# Designing a nanobody against a MORN repeat-containing protein

The target is a MORN repeat-containing protein from Acetobacteraceae.

Target sequence: MNGRQWIAALAALLLMAAGEPPEAERMVPGGRAGWVTDPKNGCWLWAGGIEPGASDVIADWNGACPEGPAEGPGRAIVTWQSRGETRRMDYQGDIVHGKNEGRGKLTITEGSRVVSEEEGVFRDDRLVEGRLALPRLGLEFEGRLRGGHPQGPGRLSVQGRVFQGDWVNGCLQQGNNWVAFTRPVESCAGQDT

Starting nanobody, numbered sequentially along the chain: QVQLVESGGGLVQPGGSLRLSCAASGFTVSDYNMAWFRQAPGKEREGVSWLYSFEGYTTYVDSVKDRFTISRHNANNTVYLQMNMLKPEDTAIYYCAAVLIVTNPRAVDSYDYWGQGTQVTVSS

Structure prediction before any mutation:
């Protein structure tokens, strides 16, 4: 089956099963987060962070999607091509309304290389407690996050250096200095008031 | 092997402009916190401008604010310092620096990688 026949077959399946996501809510590479449809079953996954110039964006969901959006436990995969490499988001866990929710594990790869790993509790597509690793950089964080920033007890390890303690909005105070993760270190000083 | 190579320095009159480049190899500039430092004759190396990896946030020392702009071009793996309205006191060797986690942005020993420097001379 060539690409045009595959697309036509999937379009017919989508019309019979769940319908199309609203066009204004569809993901745009380099732009807004939004829906990407699994051509196999018509299910919708919410995806963001796909760079400009990306092509061949494909969703694959093996769970339920009674209203269109993926729901409940399963495995969600989004792949795309960028600069001659295949990029892949691979999530195993619970999904609510197409977004990562509850316990799960997210792995992002480029070609055969692991770019990032997240494991723990997700809320609204973001890790809120658990482990984040960037193996290429030798960076690992374990603890709680709020709004994408370390918040509360946590441990950051960077190429053998360890920064552990009570983080406040991405900042850790160590003596008279700040350590910042997920934000610029200058913003940490503004929290002294 | 990590390397930072500065270029674009030279002699310029007061009020003139220069654009410095810092070409990086061995790492991706968007993963690192990047900074420009400078060292005037007889003085210690001091921070000038910073570009943070997360969110791309930029900041400057007061003496160059509104005259200098730090930026990056990810396709070329290069960081720039656009310097406008140059003054004699801007005369220095300018260095590019990089680190994954900044503990003290103004401290030289907070940075793991350094370029060789490029001379900027503002003569009057």
């Amino acid at each position: 089956m060539n690409g045009r026949q595959w697309i036509a077959a999937l379009a017919a399946l989508l019309l019979m099963a769940a319908g199309e996501p609203p066009e204004a809510e569809r993901m745009v590479p380099g732009g807004r987060a939004g829906w990407v449809t699994d051509p196999k079953n018509g299910c919708w996954l919410w995806a963001g962070g796909i760079e400009p110039g990306a092509s061949d964006v494909i969703a694959d969901w093996n769970g339920a999607c009674p209203e269109g959006p993926a729901e409940g436990p399963g495995r969600a995969i989004v792949t795309w091509q960028s600069r001659g490499e295949t990029r892949r988001m691979d999530y195993q866990g619970d999904i609510v309304h197409g977004k990562n929710e509850g316990r799960g594990k997210l792995t992002i790869t480029e070609g055969s290389r692991v770019v990032s790993e997240e494991e723990g509790v997700f809320r609204d597509d973001r890790l809120v407690e658990g482990r984040l690793a960037l193996p290429r950089l030798g960076l690992e964080f374990e603890g709680r996050l709020r709004g994408g920033h370390p918040q509360g007890p946590g441990r950051l390890s960077v190429q053998g250096r360890v920064f552990q303690g009570d983080w406040v909005n991405g900042c850790l105070q160590q003596g008279n200095n700040w350590v910042a993760f997920t934000r610029p270190v200058e913003s940490c000083a503004g929290q002294d008031t | 092997q990590v390397q930072l190579v500065e270029s674009g320095g030279g002699l310029v009159q007061p009020g003139g402009s220069l654009r410095l480049s810092c070409a990086a190899s061995g790492f991706t500039v968007s993963d690192y916190n990047m900074a420009w430092f400078r060292q005037a004759p007889g003085k210690e190396r001091e921070g000038v401008s910073w570009l943070y990896s997360f969110e791309g946030y930029t900041t400057y020392v007061d003496s160059v604010k509104d005259r200098f702009t730090i930026s990056r071009h990810n396709a070329n793996n290069t960081v720039y310092l656009q310097m406008n309205m140059l003054k004699p006191e801007d005369t220095a060797i300018y260095y590019c620096a990089a680190v994954l986690i900044v503990t003290n942005p103004r401290a030289v020993d907070s940075y793991d990688y350094w370029g060789q420097g490029t001379q900027v001379t503002v003569s009057s």

All structures and binding outcomes here are computed predictions rather than measurements.

## The binder's loops and the target's strands

Round 1. Suppose F54W/I101P/V102I/D112Y were introduced into the binder. What would happen to its binding?

Result: It would probably weaken greatly, so the starting design remains the parent. In the parent, CDR2's Phe54 rests on target Phe181 and Thr182. In CDR3, Ile101 meets target Leu156 and Val158, Val102 meets target Val185, and Asp112 forms a salt bridge with target Arg161. The variant cannot be placed reliably. Losing that charge pair or constraining CDR3 with proline could each contribute.

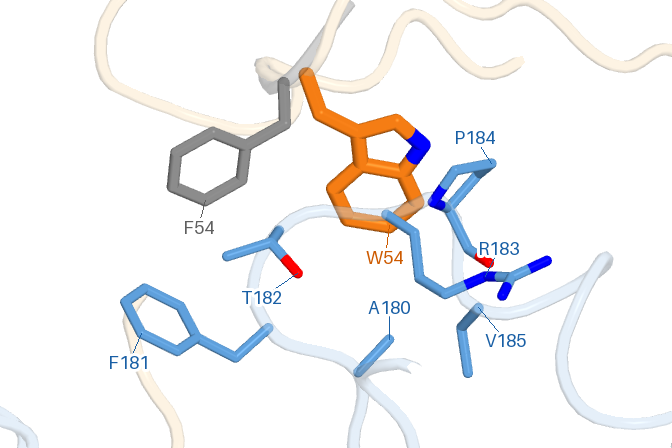
F54W on the parent's pose near target Phe181, Thr182 and Pro184, with the old side chain gray, the new one orange and target residues blue. Dashes in these pictures mark polar contacts in a single prediction; only those that persist from model to model count as bonds in the text.

Round 2. Does the T28I/E55G/V99A/L100V variant bind the target less well than the parent?

Result: No, it is predicted to bind better and becomes the parent. Binder Val100 keeps leucine's contacts with target Leu137 and Val158 but gives up Gln159. CDR1's Ile28 grazes target Arg136, while binder positions 55 and 99 make no steady contact before or after. Binder Val102 leaves target Val185, and Ile101 gains target Phe163 and Phe181. CDR3 may sit better on this hydrophobic patch, though no single substitution can be credited.

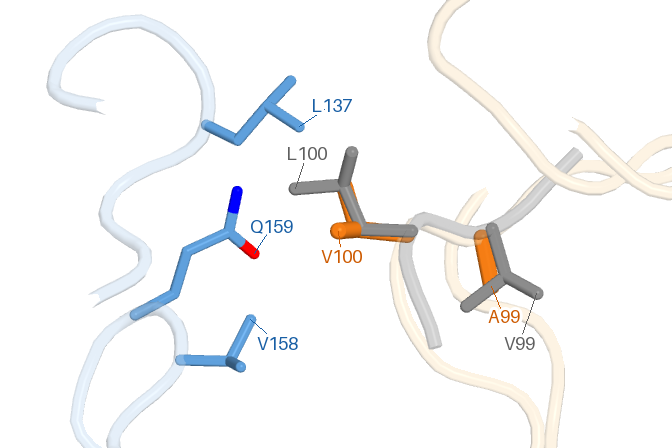
L100V and V99A beside target Leu137, Val158 and Gln159.

Round 3. Is binding to the target diminished in the Y32Q/T103Y variant?

Result: Yes, sharply in the prediction, and the parent stays. CDR1's Tyr32 only brushes target Leu137 and Gln159. CDR3's Thr103 lies against target Phe163 and Asn177, and its backbone hydrogen-bonds to that of target Trp178. No dependable pose emerges for the variant. A tyrosine may be too bulky where the chains approach so closely, but Y32Q could share the blame.

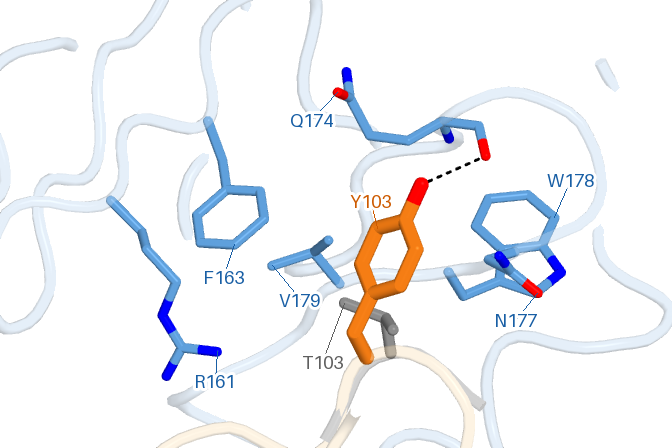
T103Y among target Phe163, Asn177 and Trp178.

## CDR2 and the target's loop and helix

Round 4. How would you characterise the effect of Y52F/Y57K/T59D/I101D on binding?

Result: Strongly unfavourable: predicted binding suffers, and the parent is kept. Its Tyr52 and Thr59 hydrogen-bond to target Glu186, Tyr57 leans on target Pro184, and Ile101 nestles against target Val158, Phe163 and Phe181. The variant's placement is uncertain. Plausibly, one new aspartate repels target Glu186, while the other puts a charge against hydrophobic side chains that cannot compensate for it.

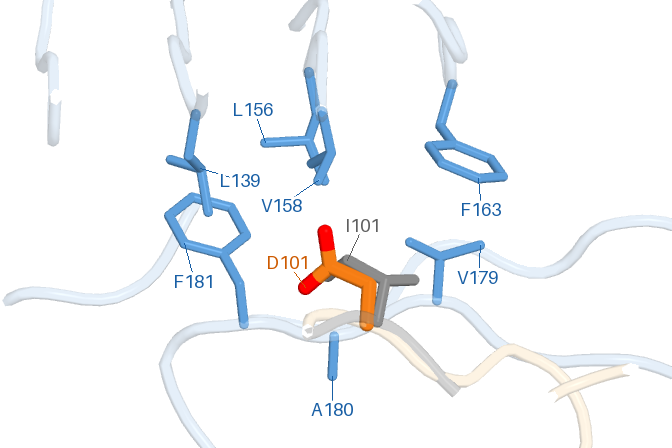
I101D on the parent's pose, near target Val158, Phe163 and Phe181.

Round 5. Say we engineered I28T/Y52F into the binder. Gain, loss, or no real change in binding?

Result: A predicted loss, so neither is kept. Binder Phe52 touches target Pro184, Val185 and Glu186, but lacks the hydroxyl that bonded to Glu186. Binder Thr28 skims target Arg136 as isoleucine did, and Ile101 loses target Phe181. The missing hydrogen bond is an attractive explanation, though its effect cannot be separated from that of I28T.

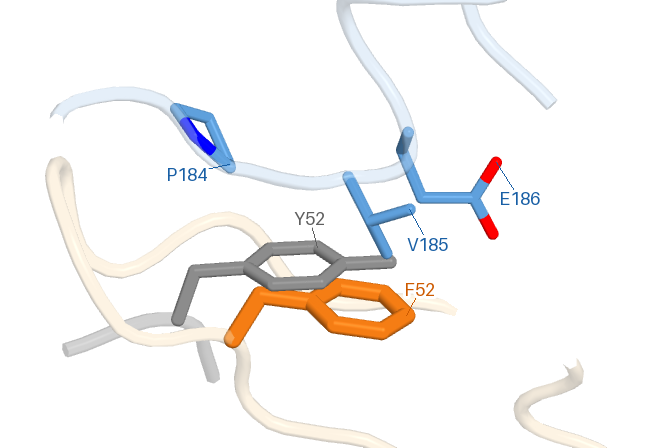
Y52F beside target Pro184, Val185 and Glu186.

Round 6. Suppose the binder carried Y52F/F54P/N104Y/P105L. What would happen to its binding?

Result: It would probably weaken a great deal, and the parent stands. In the parent, Phe54 lies along target Thr182 and Arg183, while CDR3's Asn104 grazes target Asn177 and Pro105 sits on target Val185. The variant yields no trustworthy complex. Besides removing the hydroxyl of binder Tyr52, it adds a proline to one loop and takes one from another, which may reshape both.

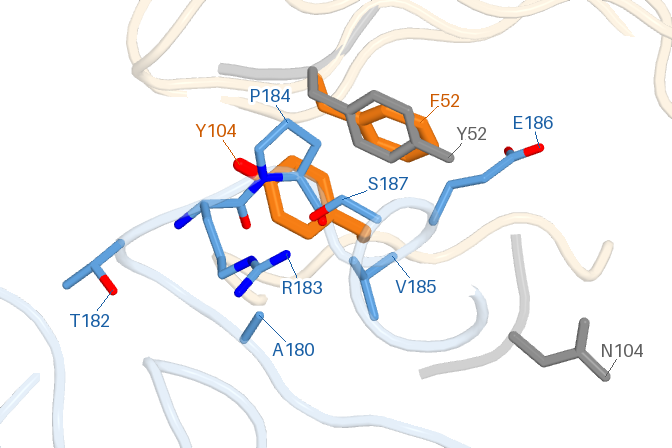
N104Y and Y52F on the parent's pose, near target Pro184, Val185 and Glu186.

Round 7. Does the I28T/V100I/T103V/V108T variant bind less well than the parent?

Result: Yes, it is predicted to bind less well and is set aside. Binder Val103, similar to threonine in shape but without its hydroxyl, keeps target Asn177 yet loses Phe163 and the backbone bond to Trp178. Binder Ile100 adds target Gln159, while Ile101 loses target Phe181. Binder position 28 still grazes target Arg136, and 108 makes no steady contact. A looser fit at 103 may matter, but I28T, shared with round 5, is also a suspect.

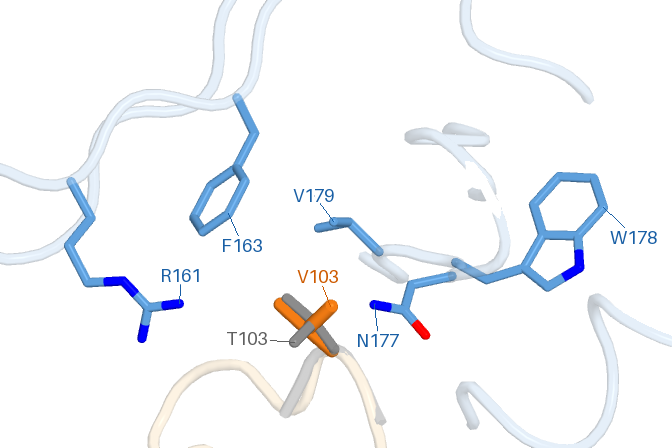
T103V near target Phe163, Asn177 and Trp178.

Round 8. Is binding diminished in the F54D/Y111W variant?

Result: No; predicted binding is enhanced, and this becomes the parent. Binder Asp54 touches target Thr182 and Arg183, as phenylalanine did, and an acid may suit this polar loop better than a ring. CDR3's position 111 has no steady target contact with either side chain, so the contacts do not settle which substitution helps. Binder Ile101 again loses target Phe181, suggesting that this contact is dispensable.

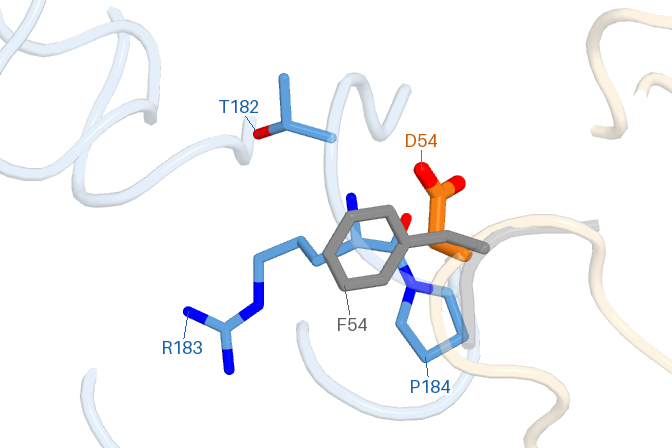
F54D beside target Thr182, Arg183 and Pro184.

## The contacts of CDR3 and CDR1

Round 9. What is the effect of T103S on binding?

Result: Unfavourable: modelled binding suffers, and threonine stays. In this parent, Thr103 makes only light contact with target Phe163, Asn177, Trp178, Val179 and Val185. Serine retains all but Phe163. Since it keeps the hydroxyl and drops a methyl group, that methyl probably helps fill the space or steady the loop.

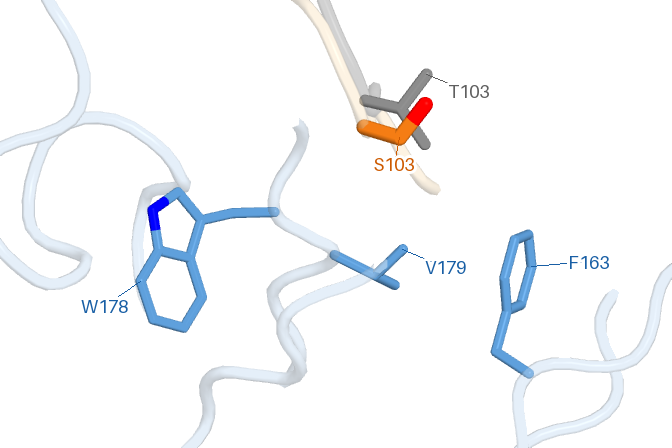
T103S near target Phe163, Trp178 and Val179.

Round 10. Say we engineered D31H into the binder. Gain, loss, or no real change?

Result: A large predicted loss, so Asp31 is retained. This CDR1 residue forms a salt bridge with Arg136 on a target helix and touches neighbouring Leu137. Histidine keeps only the Leu137 contact. Elsewhere, binder Ile101 loses target Phe163, and Pro105 gains target Glu186. With just one substitution, the likely lesson is that the negative charge helps anchor the whole interface.

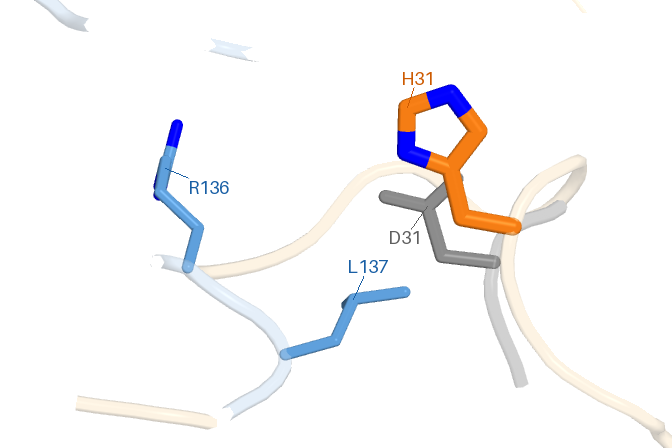
D31H beside target Arg136 and Leu137.

Round 11. Suppose I28Y/N104I were introduced. What would happen to binding?

Result: It would probably weaken severely, and the parent is unchanged. Binder Ile28 and Asn104 only skim target Arg136 and Asn177, respectively, yet the variant finds no reliable binding position. Such slight contacts do not explain the outcome. Tyrosine might crowd the interface, or asparagine might support a CDR3 turn that isoleucine cannot.

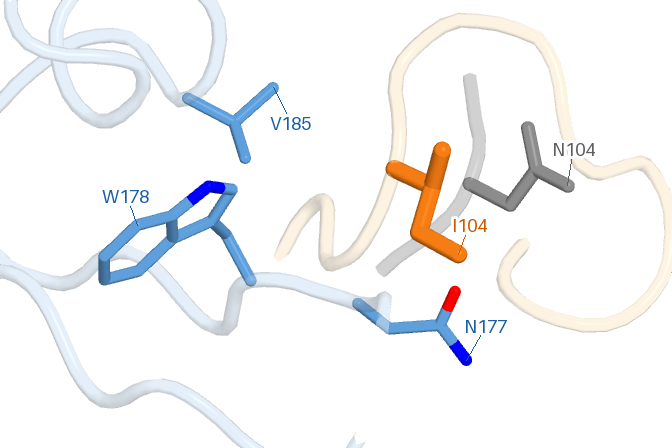
N104I near target Asn177, Trp178 and Val185.

## CDR2 and its partners in CDR3

Round 12. Does the S53P variant bind less well than the parent?

Result: No, it is predicted to bind better and becomes the parent. Neither serine nor proline at this CDR2 position makes steady target contact. Next door, however, binder Asp54 gains target Pro184, and in this design it also hydrogen-bonds to the backbone of target Arg183. Proline restricts backbone rotation, so it may hold the loop in a shape that presents Asp54 well.

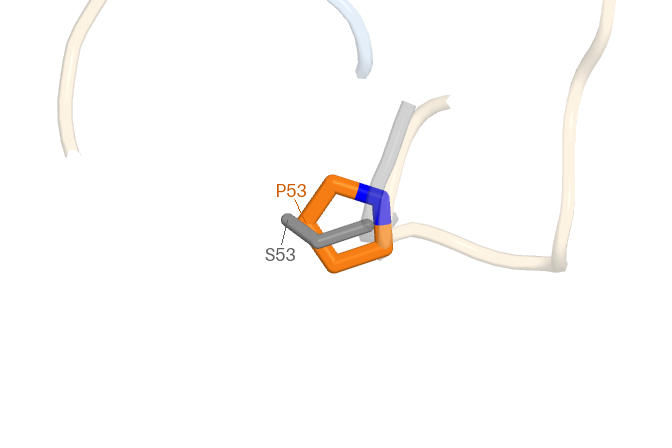
S53P, with no target residue close enough to be drawn.

Round 13. Is binding diminished in the Y32R/D54N/V100L/I101Q variant?

Result: Yes, predicted binding is greatly diminished, and the parent stays. Its Tyr32 rests on target Leu137, Val100 on Leu137 and Val158, and Ile101 on Val158 and Phe163. The variant has no credible pose. Arginine and glutamine bring polar groups to this hydrophobic surface, a plausible mismatch, while D54N removes the charge beside the target's loop.

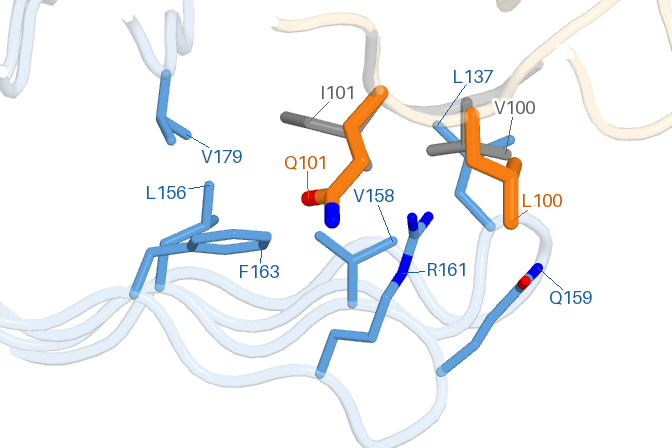
I101Q and V100L on the parent's pose, near target Leu137, Val158 and Phe163.

Round 14. How would you characterise the effect of Y52K/D54M/Y57V/V100L?

Result: Very unfavourable in the prediction, so none is carried forward. The parent's Tyr52 and Tyr57 both lie against target Pro184 and Glu186. The variant, which cannot be positioned with confidence, loses both rings, and methionine cannot reproduce the hydrogen bond of binder Asp54. Leucine at binder position 100 was accommodated in the starting design, so the CDR2 changes seem the likelier cause.

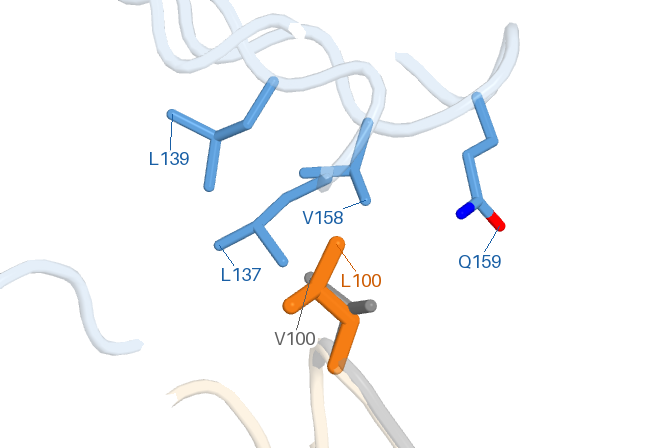
V100L on the parent's pose, near target Leu137, Val158 and Gln159.

Round 15. Say we engineered D54Q/Y57D/R106Q/D112G into the binder. Gain, loss, or no real change?

Result: A large predicted loss, leaving the parent in place. No convincing complex is modelled. Binder Gly112 cannot form the salt bridge to target Arg161, Asp57 would put an acid near target Glu186, and the longer Gln54 may fit the target's loop poorly. CDR3's Arg106 had no steady target contact. These possible costs cannot be told apart.

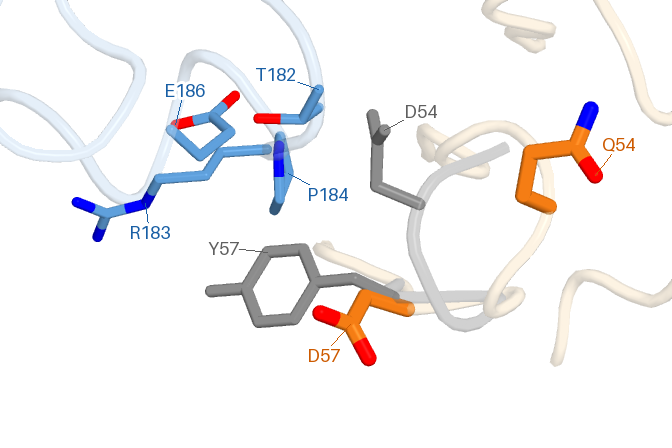
D54Q and Y57D on the parent's pose, near target Arg183, Pro184 and Glu186.

## What this target wants from a binder

The best design comes from round 12 and carries T28I/S53P/F54D/E55G/V99A/L100V/Y111W. It is predicted to bind far better than the starting nanobody, with a confidently modelled interface.

Final sequence: QVQLVESGGGLVQPGGSLRLSCAASGFIVSDYNMAWFRQAPGKEREGVSWLYPDGGYTTYVDSVKDRFTISRHNANNTVYLQMNMLKPEDTAIYYCAAAVIVTNPRAVDSWDYWGQGTQVTVSS

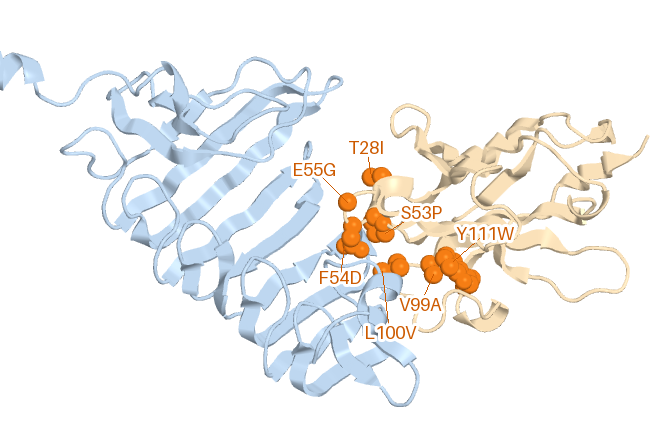
The final complex, with the target pale blue, the binder pale orange and side chains that differ from the start as orange spheres.

The predictions favour acids facing the target's Arg136 and Arg161. Binder Asp31 has the clearest support, while Asp112 was only ever changed alongside other residues. They also favour hydrophobic contact with target Leu137, Val158 and Phe163, supplied by binder Tyr32, Val100 and Ile101. At binder position 103, threonine is preferred to serine, and variants with valine or tyrosine there also fare worse.

Along the target's stretch from Thr182 to Glu186, the favoured binder offers the rings of Tyr52 and Tyr57, a hydroxyl from Tyr52 for target Glu186, and Pro105 against target Val185. Its Asp54 bonds to the target's backbone, probably helped by Pro53, which shows how a residue can matter without steady contact of its own.

The predictions argue against removing the charge at binder position 31. More tentatively, because these changes came in groups, they discourage polar residues or proline at 101, bulk at 103, replacing Asn104, and acids near target Glu186.